Substitutions in a minibinder for a DUF695 domain-containing protein

The surface this binder covers is mostly helical, with charged and hydrophobic side chains intermixed and a pair of phenylalanines in a nearby loop. It belongs to a DUF695 domain-containing protein from Flavobacteriaceae, and the sequence shown may be one domain of it.

Target sequence: MVIKPADKKIVDNTFSRIIKDTFQEPLKDIININYKVKKATIPNLFFDYNLDGIGYNGIIYTVKSIDLNSDKPIDQIRKDISEFESLNPRIDLFGESNNFPPNKNKHYLVIDKYEGQKASYKELYEILSGQKSSDCNYKLINSNDLKDVTSEIKKNNAHKFSELIEKNSL

Starting binder, 81 residues: HSNMTKEELEDRLGYYQFEHWPNTMWHKRHLRYAREKGMLSRSASRATRREARATLRYFRREIRYAQRQIRYLQRELRRFQ

Computed backbone of the complex, before any changes:
Amino acid sequence: MVIKPADKKIVDNTFSRIIKDTFQEPLKDIININYKVKKATIPNLFFDYNLDGIGYNGIIYTVKSIDLNSDKPIDQIRKDISEFESLNPRIDLFGESNNFPPNKNKHYLVIDKYEGQKASYKELYEILSGQKSSDCNYKLINSNDLKDVTSEIKKNNAHKFSELIEKNSL
Amino acid sequence: HSNMTKEELEDRLGYYQFEHWPNTMWHKRHLRYAREKGMLSRSASRATRREARATLRYFRREIRYAQRQIRYLQRELRRFQ
Repeated sequence: MVIKPADKKIVDNTFSRIIKDTFQEPLKDIININYKVKKATIPNLFFDYNLDGIGYNGIIYTVKSIDLNSDKPIDQIRKDISEFESLNPRIDLFGESNNFPPNKNKHYLVIDKYEGQKASYKELYEILSGQKSSDCNYKLINSNDLKDVTSEIKKNNAHKFSELIEKNSL
Repeated sequence: HSNMTKEELEDRLGYYQFEHWPNTMWHKRHLRYAREKGMLSRSASRATRREARATLRYFRREIRYAQRQIRYLQRELRRFQ
């Protein structure tokens, strides 16, 4: 599967604006925003992985947003979710190798309800929102709750994940 | 295939192992959803059952394909042991 380049700044919608205003802008000087976790940096990664945000202080925070109301094909949406699910355990193991406590990292997937007419996309949202927390390695949240994640990260005095990577390279 | 380096074979193996696990997970999720919504039952419309079964068949085909690739690549990698 060829990775499609993101159509940067072509699609102007409410979801993307909420992510920018509620999460990216308030945290841009605190954690890494729009960060690519490189295959070579974390053990056992198969690809480079894109995150809306990643930071740490005693635990690691990852945030990924996926817009079900975009024109993205449903197969690519499932793949993007699976990539996040694949990354999270590797981030957890990386944290443990840096003396972070196990099972304390916080992984957030931001997805709003599908508002269109395609049955398959409605079904996908119902599957995601109906999963038990024990069945997935992230917490599903709505964009309306994203401000709480931003506040948590600020209150915990998080740092850029890239600083942790730099320490390990020395 | 026989002309690939060890590193190229290892990269391809990782790719298909990644595809196998996610497709297994999505098959499980869609199957659970279809059962919970009665989409596979005799009381569901023929169109509903057909769509649900087609979705499940898609994931099963993808899983089988990935499994075949994994077995082939593992066999090829033995040449470097």

Every structure and binding outcome here is computed, not measured. The binder meets the target mainly through its first helix. Each variant is built on the current lead, initially the starting design, and its substitutions carry forward only if it becomes the new lead.

The first variant changes binder glycine 14 to tryptophan and lysine 37 to tyrosine. The glycine grazes target Phe46, and the lysine forms a salt bridge with target Glu126. Does predicted binding increase, decrease or stay unchanged? It decreases sharply. The binder can no longer be placed reliably, so its new contacts are unknown. Crowding near the target loop and loss of the charge pair are both possible causes.

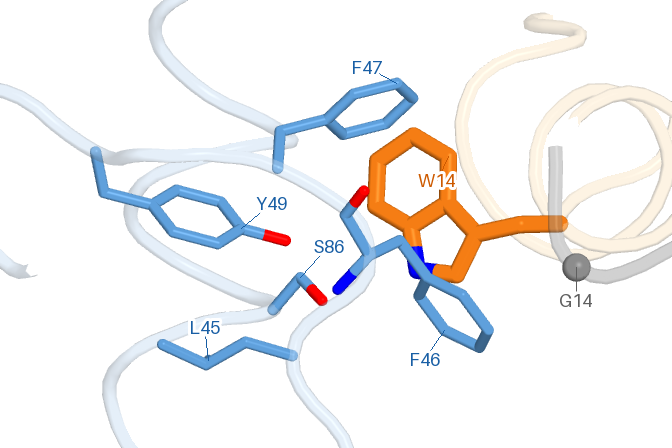
Glycine 14 to tryptophan, overlaid on the earlier pose, with the old residue gray, the new one orange and target residues including Phe46 and Phe47 blue. These views use one predicted model apiece and draw its polar contacts as dashes; some don't hold up in repeat predictions, and the text doesn't count them.

Is changing tyrosine 15 to histidine and histidine 30 to phenylalanine good or bad for binding? The tyrosine rests on target Phe47, while the histidine hydrogen-bonds to target Arg78 and Glu123 and touches Ile127. Good, the prediction says, and this becomes the current lead. Binder His15 has no stable contact and Phe30 only brushes target Glu123 and Ile127. Binder Trp21 gains target Ser82, while binder Phe18 loses target Ser86. These contacts do not readily explain the gain.

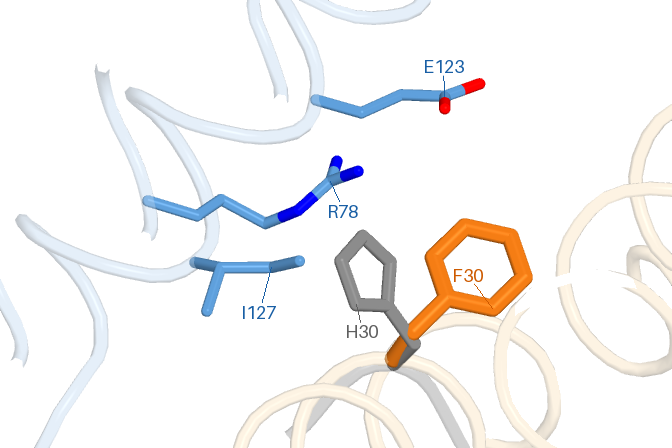
Histidine 30 to phenylalanine, with target Arg78, Glu123 and Ile127.

Binder Glu19 pairs with target Lys79, and binder Tyr33 lies against target Glu123, Glu126 and Ile127, hydrogen-bonding to Glu126. Is the binder worse after changing glutamate 19 to proline and tyrosine 33 to phenylalanine? Yes, it is predicted to bind worse. The proline touches target Phe47, and the phenylalanine keeps the packing without the hydrogen bond. Either lost polar contact, or proline straining the helix, could be responsible.

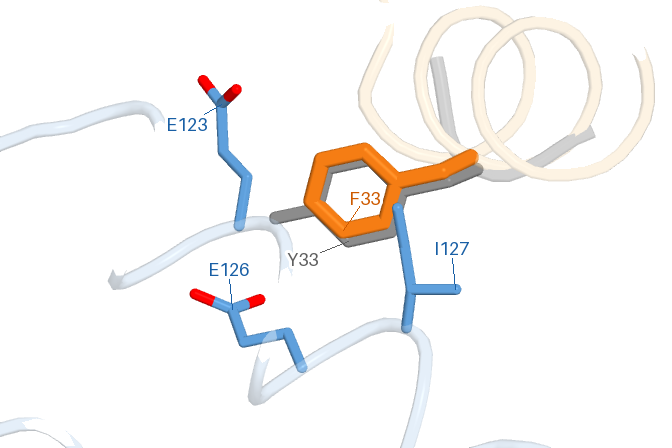
Tyrosine 33 to phenylalanine, with target Glu123, Glu126 and Ile127.

What happens to binding on changing phenylalanine 18 to isoleucine and methionine 39 to arginine? The ring spans target Phe46, Phe47, Lys79, Ser82 and Glu83, while the methionine, in a loop, skims target Glu123. Predicted binding falls steeply. The isoleucine reaches only the two target phenylalanines, and the arginine forms a salt bridge with Glu123. Lost packing against the target helix may outweigh the added charge pair.

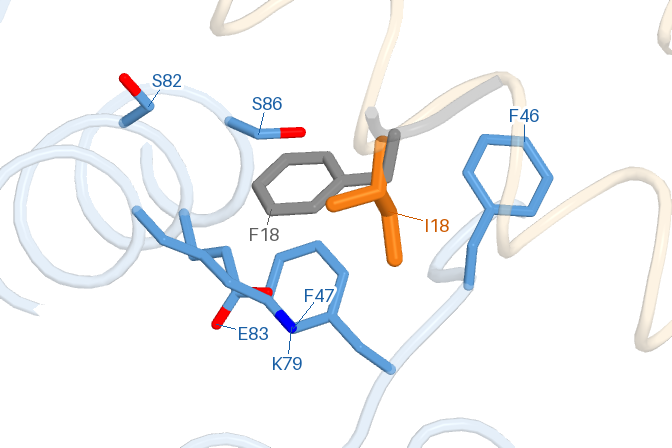
Phenylalanine 18 to isoleucine, with target Phe46, Phe47, Lys79, Ser82 and Glu83.

Binder Trp21 covers target Ser82, Glu85 and Ser86, whereas binder His27 has no lasting partner on the target. Is it good or bad to change tryptophan 21 to phenylalanine and histidine 27 to tyrosine? Bad for predicted binding. Neither new ring holds a target contact, although binder Phe18 regains target Ser86. The smaller ring at position 21 probably lacks tryptophan's reach.

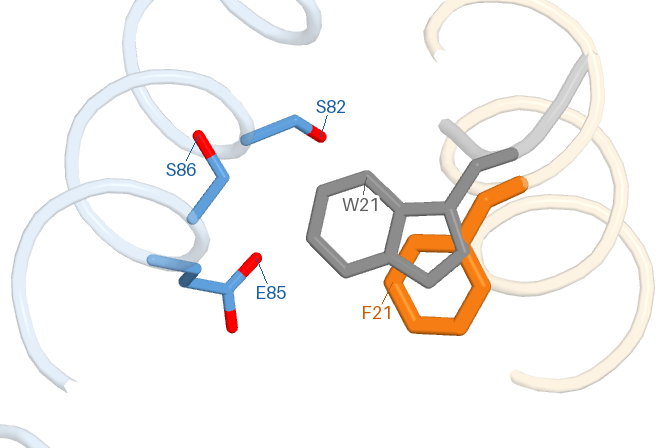
Tryptophan 21 to phenylalanine, with target Ser82, Glu85 and Ser86.

Does changing phenylalanine 18 to tyrosine and arginine 29 to lysine make a worse binder? The phenylalanine bridges the target's loop and helix, and the arginine pairs with target Glu85 and leans on Ile127. Yes, modelled binding is far worse. The tyrosine retains only target Phe47, while the lysine keeps the salt bridge and hydrogen-bonds to target Gln131. The added hydroxyl may fit poorly and displace the ring.

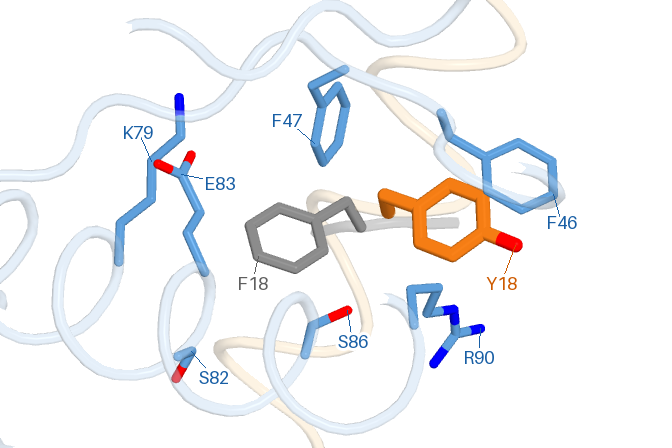
Phenylalanine 18 to tyrosine, with target Phe46, Phe47, Ser82 and Glu83.

Binder Arg29 and Arg32 form salt bridges with target Glu85 and Asp135, respectively. Is binding raised, lowered or unchanged by taking arginine 29 to lysine and arginine 32 to lysine? It is predicted to be lowered. Both bridges survive and binder Lys29 hydrogen-bonds to target Gln131, but binder Phe18 loses target Phe46. Charge alone seems insufficient, and arginine's longer reach and flat tip may seat the helix better.

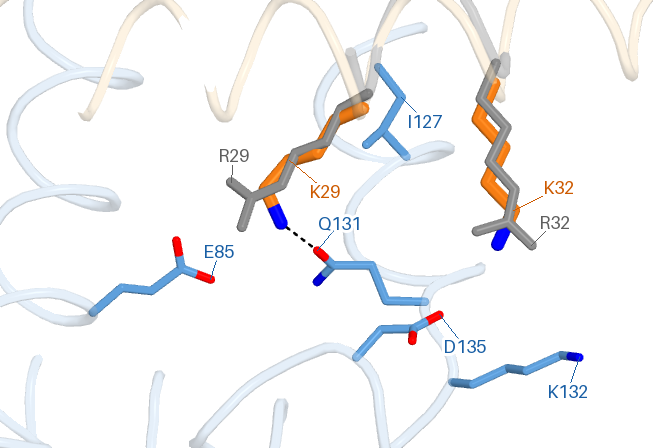
Arginine 29 to lysine and arginine 32 to lysine, with target Glu85, Ile127, Gln131 and Asp135.

Would changing tryptophan 26 to phenylalanine and arginine 29 to phenylalanine be good or bad? The tryptophan nestles against target Arg78, Ile81 and Leu124, hydrogen-bonding to Ser82 and the Arg78 backbone, and the arginine meets target Glu85 and Ile127. Very bad, by the prediction. No dependable bound arrangement emerges. Phenylalanine can supply neither the indole's hydrogen bonding nor the arginine's charge, so either substitution could be the cause.

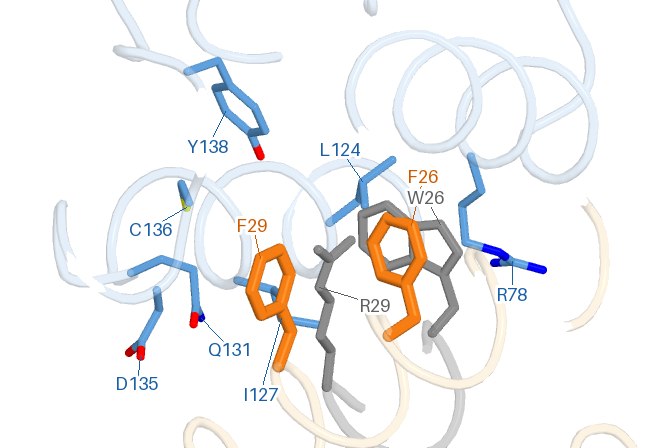
Tryptophan 26 to phenylalanine and arginine 29 to phenylalanine, with target Arg78, Leu124, Ile127 and Gln131.

Binder Phe18 reaches from the target loop to the neighbouring helix, and Tyr58, on the binder's second helix, touches and hydrogen-bonds to target Asp75. Does binding suffer on changing phenylalanine 18 to valine and tyrosine 58 to histidine? Yes, it is predicted to be weaker. The valine contacts only target Phe46 and Phe47, and the histidine keeps the hydrogen bond without the packing. Both may simply cover too little surface.

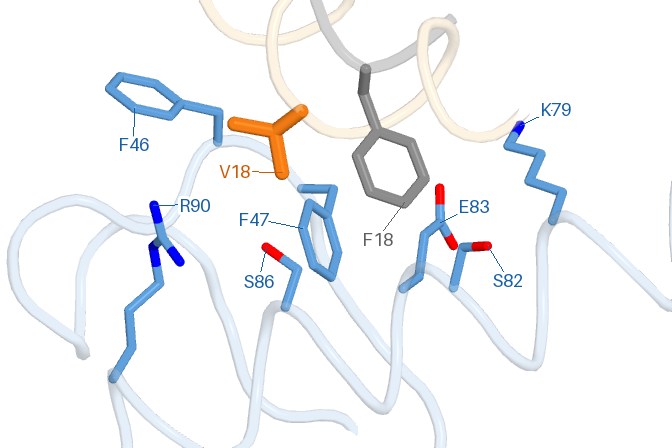
Phenylalanine 18 to valine, with target Phe46, Phe47, Lys79, Ser82 and Glu83.

Which way does binding move, if at all, with tryptophan 21 to lysine and methionine 39 to tyrosine? The tryptophan lies over target Ser82, Glu85 and Ser86, and the methionine just reaches target Glu123. Computed binding decreases. The lysine finds no steady partner despite the nearby glutamate, and the tyrosine only grazes Glu123. Position 21 appears to need a broad ring more than a positive charge.

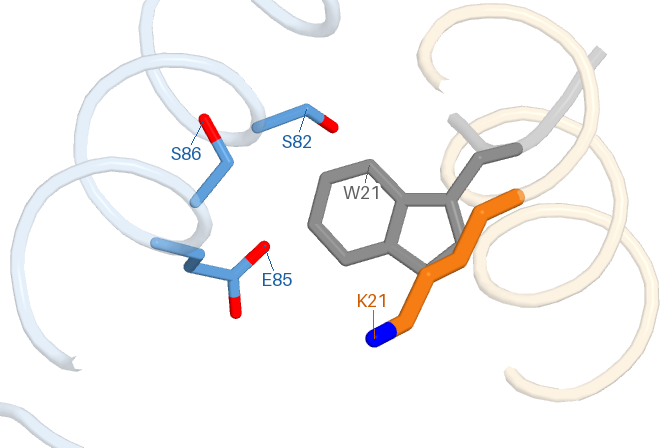
Tryptophan 21 to lysine, with target Ser82, Glu85 and Ser86.

In the current lead, binder His15 has no stable target contact and Lys37 only brushes target Glu126. Is changing histidine 15 to glutamine and lysine 37 to leucine good or bad? Very bad for modelled binding. Neither replacement engages the target, and binder Phe18 and Trp21 lose target Phe46 and Ser82, respectively. Removing a positive charge near an acidic patch may matter, but the direct contacts do not explain so large a drop.

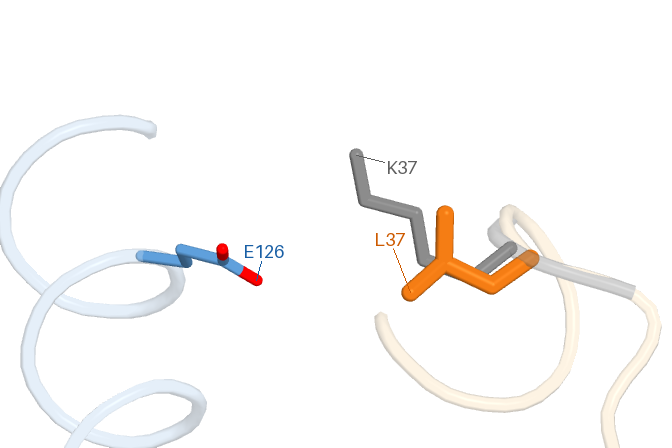
Lysine 37 to leucine, with target Glu126.

Is a variant with glutamate 19 to leucine and tyrosine 58 to leucine worse than the current lead? The glutamate pairs with target Lys79, and the tyrosine hydrogen-bonds to target Asp75. Yes, it is expected to bind far worse. Neither leucine keeps hold of the target, and binder Trp21 loses target Ser82. These charged target residues probably favor polar partners over hydrocarbon.

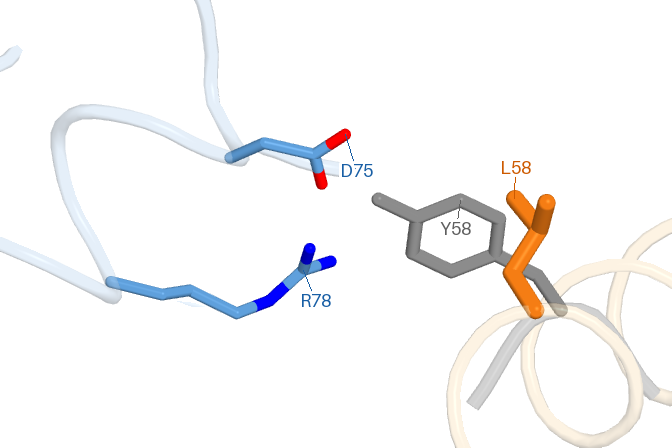
Tyrosine 58 to leucine, with target Asp75 and Arg78.

Binder Met25 makes no persistent target contact, while binder Arg32 pairs with target Asp135. Does binding rise, fall or hold with methionine 25 to tyrosine and arginine 32 to asparagine? It falls a long way in the prediction. Neither new residue settles against the target. Short, neutral asparagine cannot replace the salt bridge, a plausible cause, though the tyrosine may also contribute.

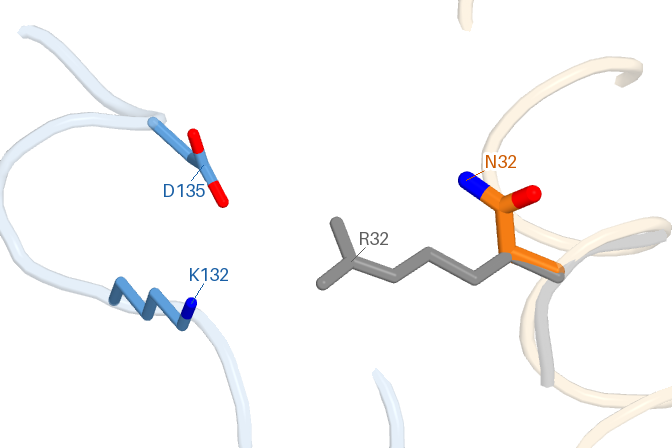
Arginine 32 to asparagine, with target Lys132 and Asp135.

Is it good or bad to change glutamate 19 to aspartate and tyrosine 33 to glutamate? The original glutamate pairs with target Lys79, and the tyrosine rests on target Glu123, Glu126 and Ile127. The computed effect is very bad. The aspartate preserves the salt bridge, but binder Glu33, while still touching Ile127, brings negative charge close to target Glu126. Repulsion and loss of the ring are the likely costs.

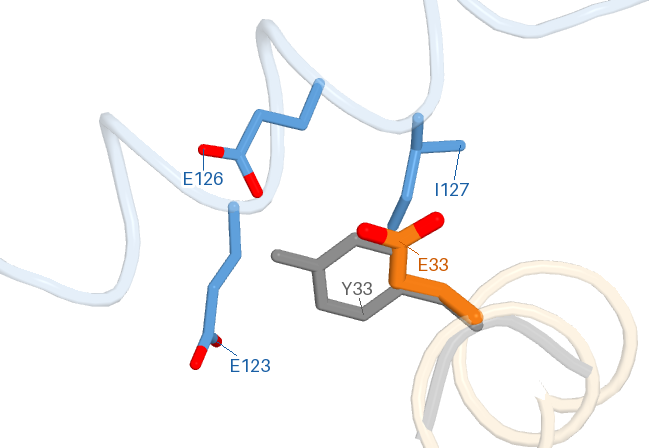
Tyrosine 33 to glutamate, with target Glu123, Glu126 and Ile127.

Binder Phe18 sits between the target's loop phenylalanines and helix, and binder Met25 has no regular target partner. Is the binder weaker after phenylalanine 18 to glutamate and methionine 25 to glutamine? Yes, it is predicted to be weaker. The glutamate keeps target Phe46 and Phe47, hydrogen-bonds to Ser86 and pairs with Arg90, while the glutamine stays unengaged. The new polar contacts apparently do not repay the lost packing on target Lys79, Ser82 and Glu83.

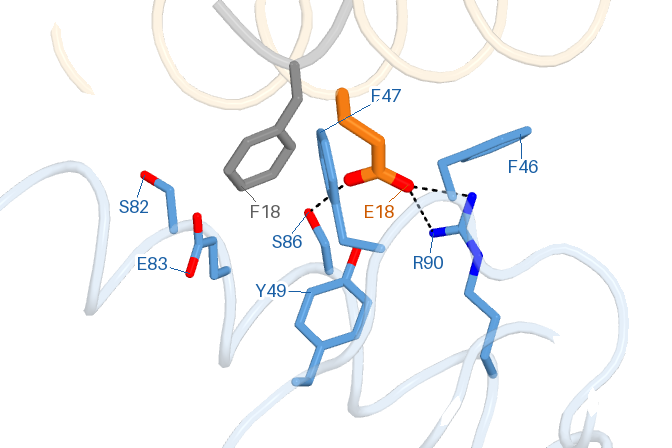
Phenylalanine 18 to glutamate, with target Phe46, Phe47, Ser86 and Arg90.

How does binding respond to proline 22 to alanine and glutamate 62 to glutamine? The proline, in the first helix, presses on target Ser82, and the glutamate, in the second, has no stable target contact. Predicted binding increases, and this becomes the current lead. The alanine only skims Ser82, the glutamine remains unengaged, and binder Phe18 regains target Ser86. Alanine may allow a more regular helix, though its effect cannot be separated from removing the negative charge.

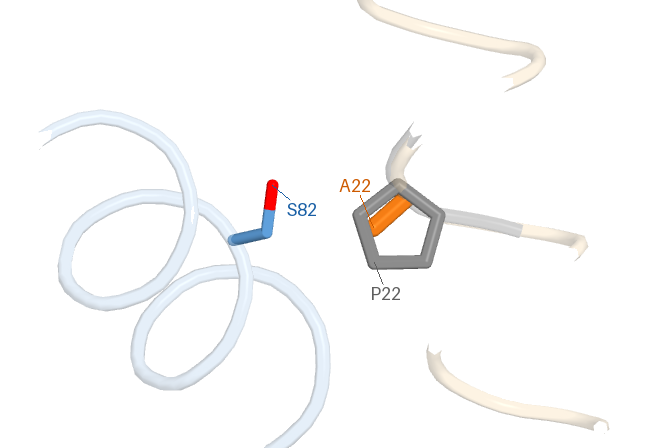
Proline 22 to alanine, with target Ser82.

Binder Gln17 and Met39 lightly touch target Phe46 and Glu123, respectively. Is changing glutamine 17 to threonine and methionine 39 to glutamine good or bad? Neither, as predicted binding is about the same, and the current lead stays. The threonine lies against Phe46 and the new glutamine hydrogen-bonds to Glu123. These contacts may gain little over the interactions with water that they replace.

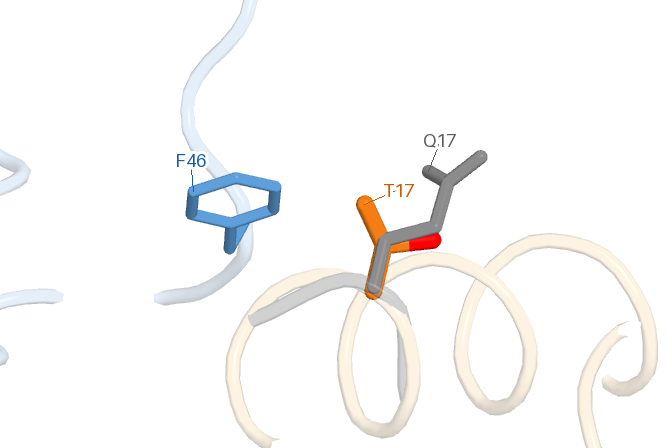
Glutamine 17 to threonine, with target Phe46.

Does binding worsen with phenylalanine 18 to asparagine and tyrosine 33 to aspartate? The phenylalanine contacts target Phe46, Phe47, Lys79, Ser82, Glu83 and Ser86, and the tyrosine covers target Glu123, Glu126 and Ile127. Yes, predicted binding is much worse. The asparagine holds only Phe47, and the aspartate touches Ile127 but sits near the like-charged Glu123. Lost aromatic packing and repulsion probably outweigh contacts gained elsewhere, such as binder Trp26 with target Leu128.

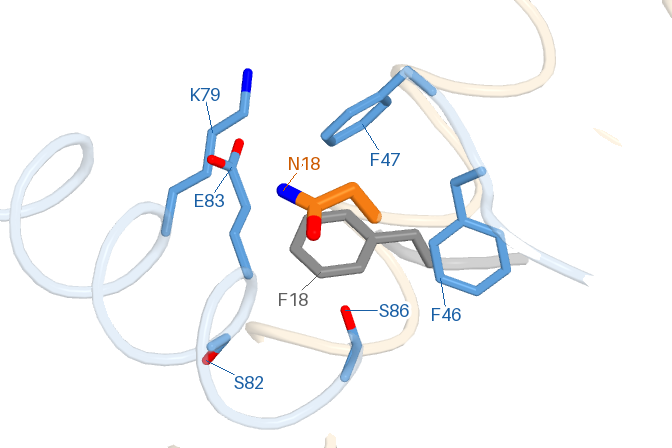
Phenylalanine 18 to asparagine, with target Phe46, Phe47, Lys79, Ser82, Glu83 and Ser86.

The best design overall carries tyrosine 15 to histidine, proline 22 to alanine, histidine 30 to phenylalanine and glutamate 62 to glutamine. It is predicted to bind far better than the start, with a confidently modelled interface.

Final binder: HSNMTKEELEDRLGHYQFEHWANTMWHKRFLRYAREKGMLSRSASRATRREARATLRYFRRQIRYAQRQIRYLQRELRRFQ

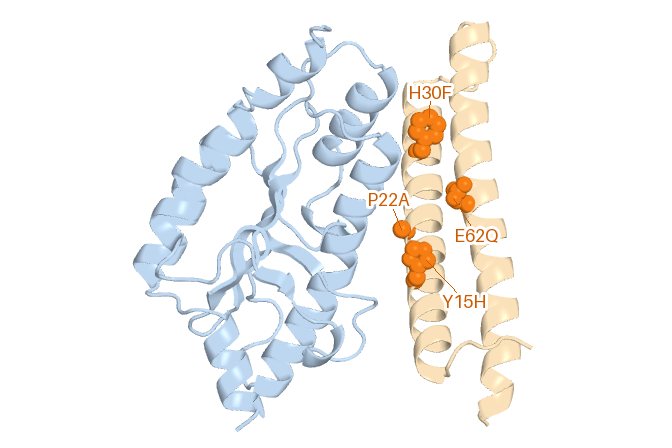
The final complex, with the target pale blue, the binder pale orange and side chains that differ from the start as orange spheres.

What does this target want from a binder? The predictions favor a helix presenting large aromatic side chains: Phe18 spanning the target's loop and helix, Trp21 over target Ser82, Glu85 and Ser86, Trp26 against target Arg78, Ile81 and Leu124, and Tyr33 offering both a ring and a hydroxyl to target Glu126. Around these, binder Asp11, Glu19 and Arg29 pair with target Lys39, Lys79 and Glu85, respectively. From the second helix, binder Tyr58 meets target Asp75 and binder Phe59 meets target Arg78.

Because substitutions came in pairs, preferences at single positions remain inferences. The predictions favor keeping binder Arg32 and Lys37, and refining positions beside the main contacts, where improvement came without new direct bonds from the substituted residues. They disfavor replacing Phe18, shrinking either interface tryptophan, exchanging the arginines at 29 and 32 for lysine, putting leucine in place of polar contacts, and placing an acid at binder position 33.